Antibody Fv variants against RuvC

The starting design is an antibody Fv that sits mainly against a helix of its target, the crossover junction endodeoxyribonuclease RuvC. Nothing here has been assayed: all structures and effects on binding are computed.

Target sequence: MRVLGVDPGLTRCGVGVVEGVAGRPLTMRGVGVVRTPADAELGLRLVAIEQGIEQWLDEYRPECVAVERVFSQHNVRTVMGTAQASAVAMLCAARRGIPVALHTPSEVKAAVTGSGRADKAQVGAMVTRLLRLDAPPKPADAADALALAICHIWRAPAQNRLQQAVALHASKGRTA

Starting design: VH: QITLKESGPTLVKPTQTLTLTCTFSGFSLITDPGGVSWIRQPPGKALEWLASIIGNDLENYNPSLKSRLTVTKDTSKNQVVLTMTNMDPVDTATYYCARSRRKIFIYWGQGTLVTVSS VL: DIQMTQSPSSLSTSVGDRVTITCRASQDISNWLAWYQQKPGKAPKLLIYDADKLQSGVASRFSGSGSGTDFTFTISSLQPEDVATYFCQQYDYDHRTFGQGTKLEIK

A model of the two together, with the target as the first chain:
Amino acid sequence: MRVLGVDPGLTRCGVGVVEGVAGRPLTMRGVGVVRTPADAELGLRLVAIEQGIEQWLDEYRPECVAVERVFSQHNVRTVMGTAQASAVAMLCAARRGIPVALHTPSEVKAAVTGSGRADKAQVGAMVTRLLRLDAPPKPADAADALALAICHIWRAPAQNRLQQAVALHASKGRTA
Amino acid sequence: QITLKESGPTLVKPTQTLTLTCTFSGFSLITDPGGVSWIRQPPGKALEWLASIIGNDLENYNPSLKSRLTVTKDTSKNQVVLTMTNMDPVDTATYYCARSRRKIFIYWGQGTLVTVSS
Amino acid sequence: DIQMTQSPSSLSTSVGDRVTITCRASQDISNWLAWYQQKPGKAPKLLIYDADKLQSGVASRFSGSGSGTDFTFTISSLQPEDVATYFCQQYDYDHRTFGQGTKLEIK
Repeated sequence: MRVLGVDPGLTRCGVGVVEGVAGRPLTMRGVGVVRTPADAELGLRLVAIEQGIEQWLDEYRPECVAVERVFSQHNVRTVMGTAQASAVAMLCAARRGIPVALHTPSEVKAAVTGSGRADKAQVGAMVTRLLRLDAPPKPADAADALALAICHIWRAPAQNRLQQAVALHASKGRTA
Repeated sequence: QITLKESGPTLVKPTQTLTLTCTFSGFSLITDPGGVSWIRQPPGKALEWLASIIGNDLENYNPSLKSRLTVTKDTSKNQVVLTMTNMDPVDTATYYCARSRRKIFIYWGQGTLVTVSS
Repeated sequence: DIQMTQSPSSLSTSVGDRVTITCRASQDISNWLAWYQQKPGKAPKLLIYDADKLQSGVASRFSGSGSGTDFTFTISSLQPEDVATYFCQQYDYDHRTFGQGTKLEIK
């Protein structure tokens, strides 16, 4: 399974592609950040996010896009920008018929580190180890995007794999 | 119509840094899918991919050469720049830039021969 | 690193003949294989992508087939202008690797 993880943000949108299956070594295929000019009008910043996400979808052709589920406990302005970036990422995936999976920050932390309360350094260290990287991914937004992709690969149930194979046209004597 | 052209020195001494510029037209690194890649071919030998730049910030490097390579862009000039450090005579090759998408090299420049010798 | 091995390394045949070149990957690359033609002193030209898809503007006498580790490139009827070296290229993952080439000549 090849998964694009998206850590949405209006100024920086972390992106990472991981490929593998649960129980086997995972491979990073790409990692980066989609950036927007802080001084551009909001509509143009959303266009820049859309263009960046579309380039990643075209290049890596992921089978799923994993996006961090947004919850606000703080500033409404920060949440709005994050939600807008998230909506653009989901729109790009949906236009291509690519499934979108939402994961909470605590769910991702629990999957990658074993603790839903892990800090960013602990997440970065585990991502580095799990993907066999020479150094932690920079910036932290990129590490979070990779963690989202890992979380999704590990949380996909084995039972749903059989259901997905049936749904993907395993009818009447056909193969992959 | 898509075109690409390589420019830079044709002779480099061992240990020096090579800088090559790809000037392109007919597509945008900002708005179009895909990117620009650098590929080299030693005389009489196989092609070797060096680096790719895709969109605004995505850079890929050949893992065996990663420590020696940097690819950058100037979108205002429609240029991509390859920098390769610590040149050696085994690096003598024709260097191409190409319009690439999904890791396939679709349109190629004419190439430039770079000789590395004392 | 995925090694690509081409066979034969050179081939000499007659105009109108069917030409077959093979490419073997050191591991399963699905259908992520391209074929290029390189004429002497020229840059390579993409002919085939995704193992069997003809690039726009390429003559229909060129074709490709295969999946997994074994791939075949075919010229159905050799023309004088087809004298070139032909390369396969895998693009499954991070390292794009090329075959060593097959030099095609006319008797």

Numbering runs sequentially along each chain. The backbones of heavy-chain L29, I30 and D32 hydrogen-bond to target Q55, and heavy-chain R101 and R102 form salt bridges with target D58. Heavy-chain P33, I54 and L58 rest against the target's W56 to Y60 stretch, while light-chain Y93 lies on target R29. Each variant is made from the running best, and its substitutions carry forward only where stated.

1. Q: Heavy-chain I54 rests against target E59. Is the target predicted to be bound less tightly after I54K?
A: Yes, far less tightly. No reliable pose emerges, so the new contacts are unknown. Lysine could in principle pair with the glutamate, but isoleucine's branched, nonpolar shape may matter more.

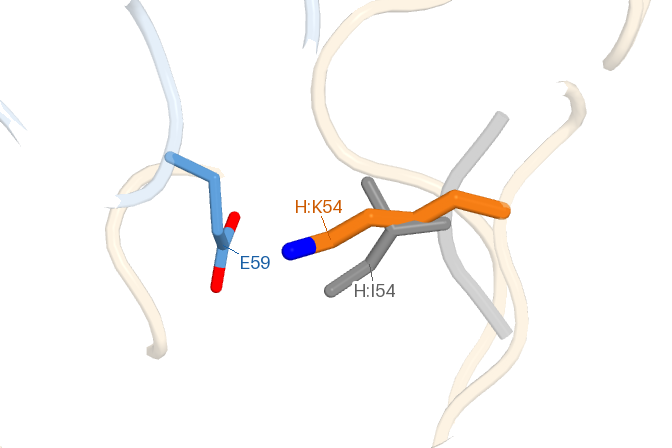
Heavy-chain I54K laid onto the earlier pose beside target E59, with the old side chain gray, the new one orange and the target blue. Dashes in these pictures mark polar contacts in a single prediction; a bond that most other predictions lack is treated as absent in the text.

2. Q: Heavy-chain D57 grazes target V33 and R35, and heavy-chain K103 grazes target E59. Compared with the running best, does D57W/K103H improve predicted binding?
A: No, predicted binding declines sharply. The complex cannot be placed with confidence. Added bulk or lost charge could be responsible, and the two substitutions cannot be judged separately.

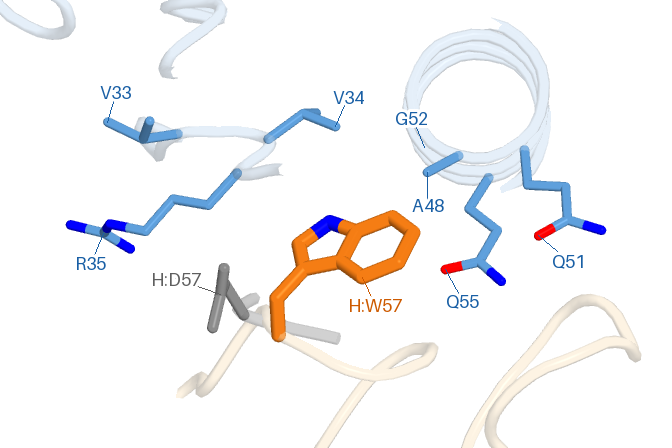
Heavy-chain D57W, with target residues including V33, R35 and Q55.

3. Q: Heavy-chain I30 hydrogen-bonds to target Q55 through its backbone. Is the interaction with the target likely to be reinforced by I30V?
A: No, it is predicted to stay about as it is. Valine keeps the same bond, which presumably depends little on one side-chain carbon.

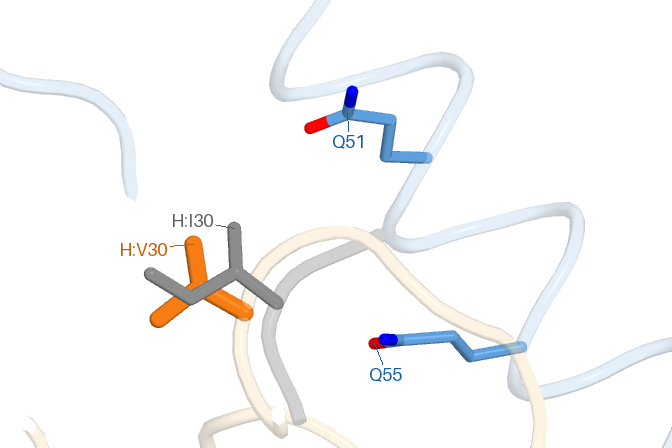
Heavy-chain I30V, with target Q51 and Q55.

4. Q: Heavy-chain L58 nestles against target W56 and Y60. Would the L58G variant bind more weakly than the running best, or more strongly?
A: Far more weakly, by prediction, and with no dependable pose. Glycine probably leaves these aromatic rings uncovered and may also loosen the loop.

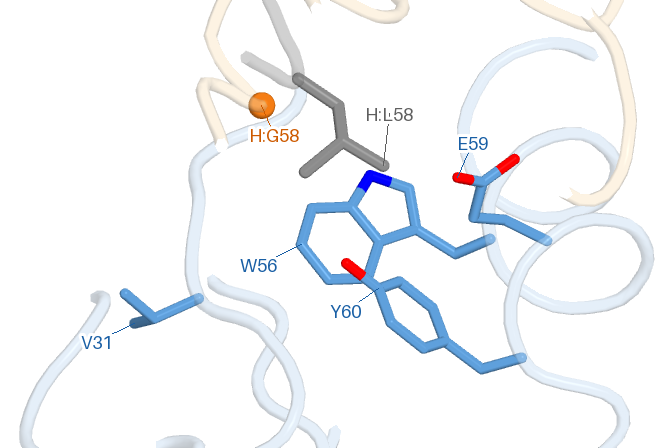
Heavy-chain L58G, with target V31, W56, E59 and Y60.

5. Q: Light-chain S30 has no consistent target contact. Is the target expected to be bound less tightly after S30K?
A: No, more tightly, and this variant becomes the running best. The lysine makes no steady contact in this model either, although light-chain D94 now leans on target R29. The benefit may be indirect.

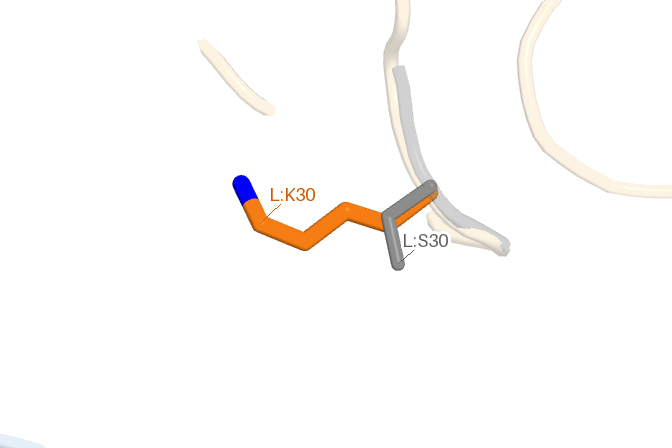
Light-chain S30K, with no target residue near enough to be drawn.

6. Q: Light-chain Y91 only brushes target R61. Does Y91A improve predicted binding over the running best?
A: Yes, predicted binding improves greatly, and Y91A is kept. Alanine has no steady contact here, but the heavy-chain G34 backbone now bonds to target Q55. Salt bridges join heavy-chain K103 to target E59 and light-chain D92 to target R29, while light-chain D94 stops packing there. Removing the bulky ring may let both chains settle better.

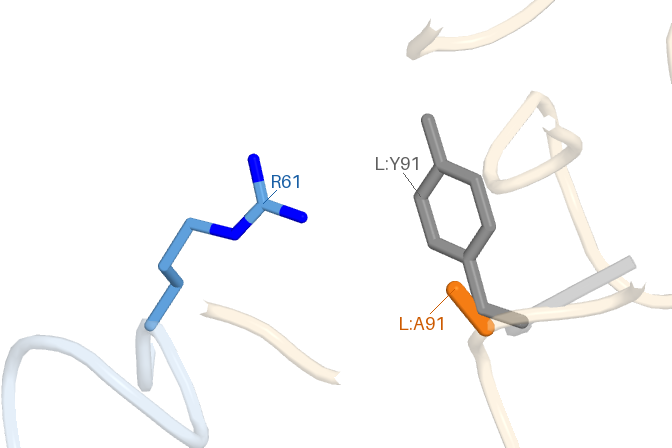
Light-chain Y91A, with target R61.

7. Q: Heavy-chain G55 lightly touches target Q55. Is the interaction likely to be reinforced by G55P?
A: No, it is predicted to be severely undermined. Proline packs against target Q55, but heavy-chain D57 loses its hydrogen bond to the target R35 backbone, and light-chain D92 and Y93 lose their polar links to target R29. The rigid ring may reshape the loop and shift the Fv.

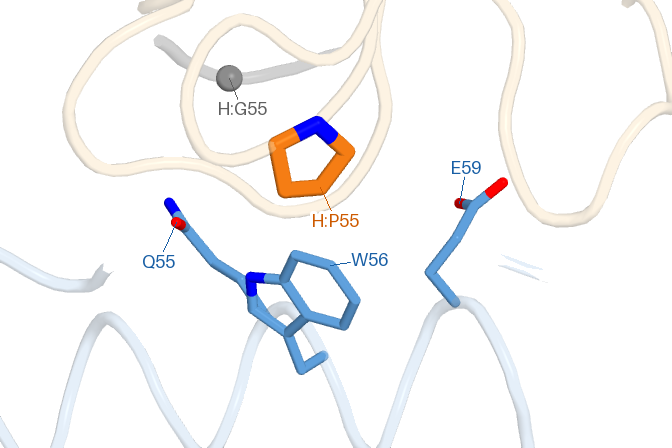
Heavy-chain G55P, with the old binder laid onto the new pose near target Q55, W56 and E59.

8. Q: Heavy-chain N56 makes no steady contact, while heavy-chain L58 now lies against target W56 and E59. Would N56Q/L58V bind more weakly than the running best, or more strongly?
A: More weakly, as modelled. Glutamine just reaches target Q55, and valine retains only target W56. Heavy-chain G34 and I54 lose contacts with target Q55, and heavy-chain D57 loses its bond to target R35. Valine's shorter reach may contribute, but either substitution could be responsible.

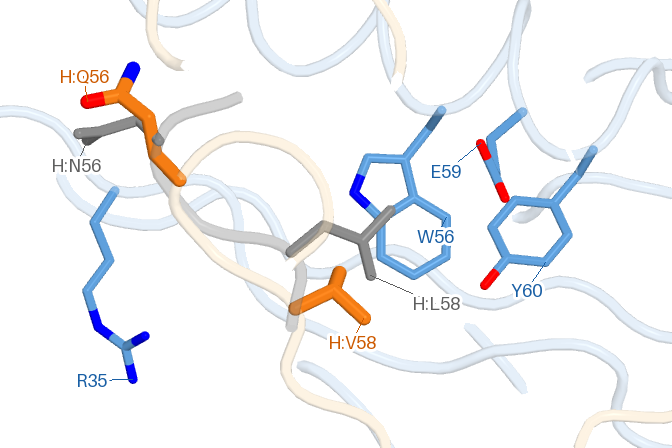
Heavy-chain N56Q/L58V, with target R35, W56, E59 and Y60.

9. Q: Light-chain D94 packs against target Y60 and hydrogen-bonds to it. Is the target predicted to be bound less tightly after D94N?
A: No, about equally tightly. Asparagine only skims target R29 and Y60, suggesting that neither the negative charge nor that hydrogen bond is essential.

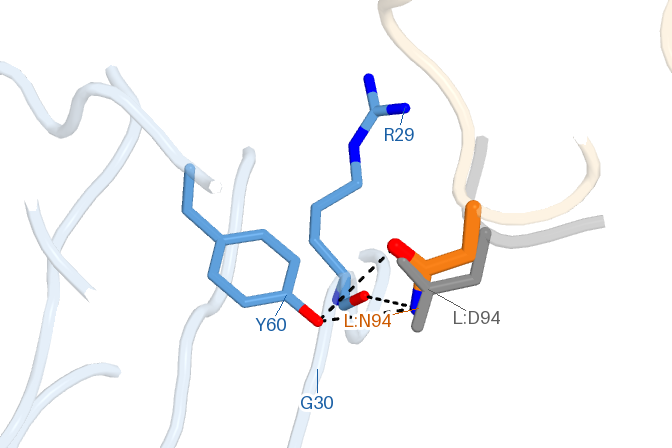
Light-chain D94N, with target R29, G30 and Y60.

10. Q: Heavy-chain R102 forms a salt bridge with target D58, packs against target D58 and R61, and bonds through its backbone to target E59. It also lies near the like charges of target R61 and R96. Does R102N improve predicted binding?
A: No, predicted binding declines. Asparagine makes just a backbone hydrogen bond to target R61. Heavy-chain N60 gains a bond to target E59, but heavy-chain G34, D57 and R101 each lose a contact. Arginine's salt bridge and packing apparently outweigh the nearby repulsion.

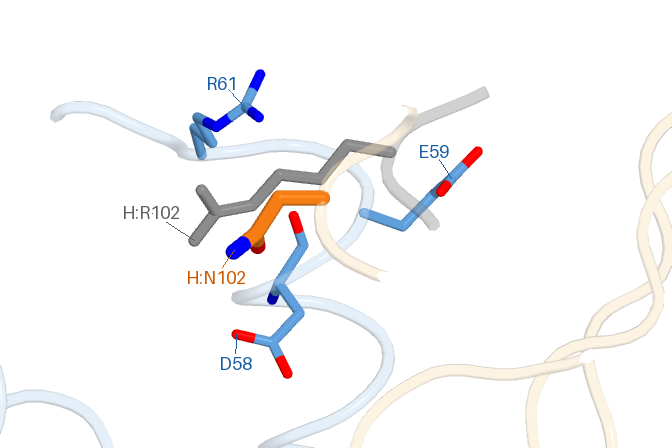
Heavy-chain R102N, with target D58, E59 and R61.

11. Q: Light-chain D94 still rests on target Y60 and bonds to it. Is the interaction likely to be reinforced by D94L?
A: No, it is predicted to be greatly undermined. Leucine merely grazes target R29. Heavy-chain K103 loses its salt bridge and hydrogen bond to target E59, and heavy-chain R101 stops packing against target D58. Since asparagine is tolerated, lost polarity is a likelier cause than lost charge.

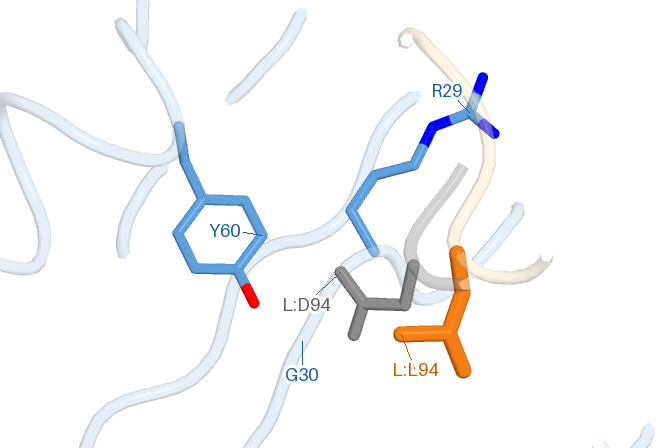
Light-chain D94L, with target R29, G30 and Y60.

12. Q: In the running best, light-chain K30 forms a salt bridge with target E19, near the positive target R2 and R29. Would K30R bind more weakly, or more strongly?
A: Probably neither; predicted binding is roughly equal. Arginine pairs with target E19 and E63 and stays near target R2. Either positive side chain seems to suffice.

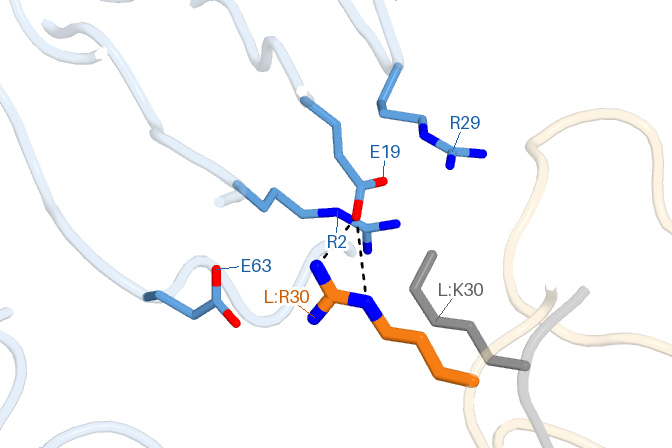
Light-chain K30R, with target R2, E19, R29 and E63.

13. Q: Light-chain K30 pairs with target E19, and light-chain Y93 lies on target R29 and hydrogen-bonds to it. Is the target expected to be bound less tightly after K30S/Y93F?
A: Yes, less tightly. Serine makes no steady contact, and phenylalanine keeps the packing without the bond. A cost from losing lysine would fit variant 5, but the missing hydroxyl may also matter.

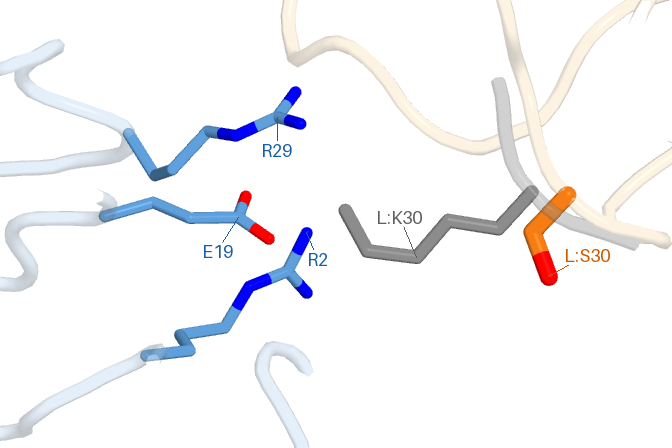
Light-chain K30S, with target R2, E19 and R29.

14. Q: Heavy-chain I104 has no consistent contact, and light-chain W32 rests on target R61. Does I104T/W32Y improve predicted binding over the running best?
A: Yes, predicted binding improves, and both substitutions are kept. Threonine makes no steady contact, and tyrosine stays on target R61. Heavy-chain R102 gains a backbone bond to that arginine, though heavy-chain R101 and light-chain D94 approach like charges at target R96 and E59, respectively. These mixed changes do not clearly explain the gain or single out either substitution.

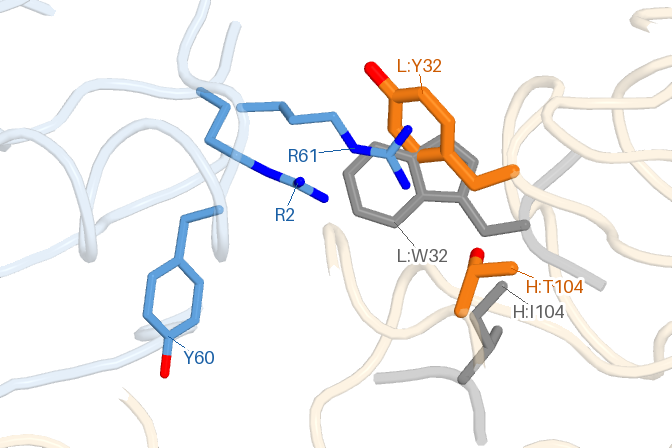
Heavy-chain I104T and light-chain W32Y, with target R2, Y60 and R61.

The overall best is variant 14, which carries heavy-chain I104T and light-chain S30K/W32Y/Y91A. It is predicted to bind far better than the start, with a confidently modelled interface.

Final design: VH: QITLKESGPTLVKPTQTLTLTCTFSGFSLITDPGGVSWIRQPPGKALEWLASIIGNDLENYNPSLKSRLTVTKDTSKNQVVLTMTNMDPVDTATYYCARSRRKTFIYWGQGTLVTVSS VL: DIQMTQSPSSLSTSVGDRVTITCRASQDIKNYLAWYQQKPGKAPKLLIYDADKLQSGVASRFSGSGSGTDFTFTISSLQPEDVATYFCQQADYDHRTFGQGTKLEIK

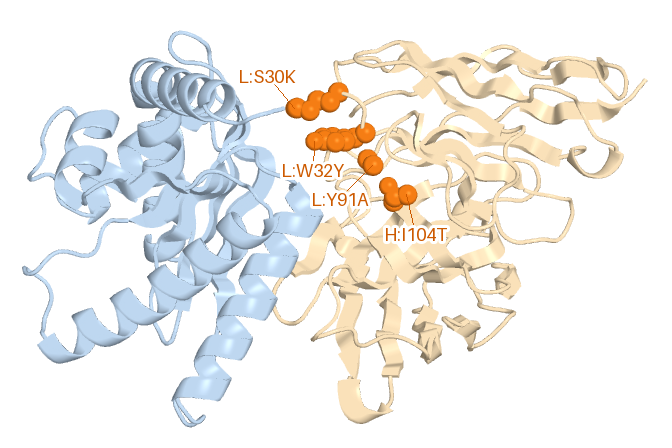
The whole final complex, with the target pale blue, the binder pale orange and side chains that differ from the start as orange spheres.

Against this target, the predictions favor a heavy chain that grips the target's Q55 to R61 stretch. That means backbone hydrogen bonds from heavy-chain D32 and G34 to target Q55, nonpolar packing by heavy-chain I54 and L58, and long, positive side chains at heavy-chain 101 to 103 facing target D58 and E59.

On the light chain, they favor a positive residue at 30, a small one at 91 and a polar one at 94. The best model also meets target R61 and R29 with the rings of light-chain Y32 and Y93 and the acids of light-chain D50 and D92.

They disfavor lysine at heavy-chain 54, proline at 55, glycine at 58 and asparagine at 102, as well as leucine at light-chain 94.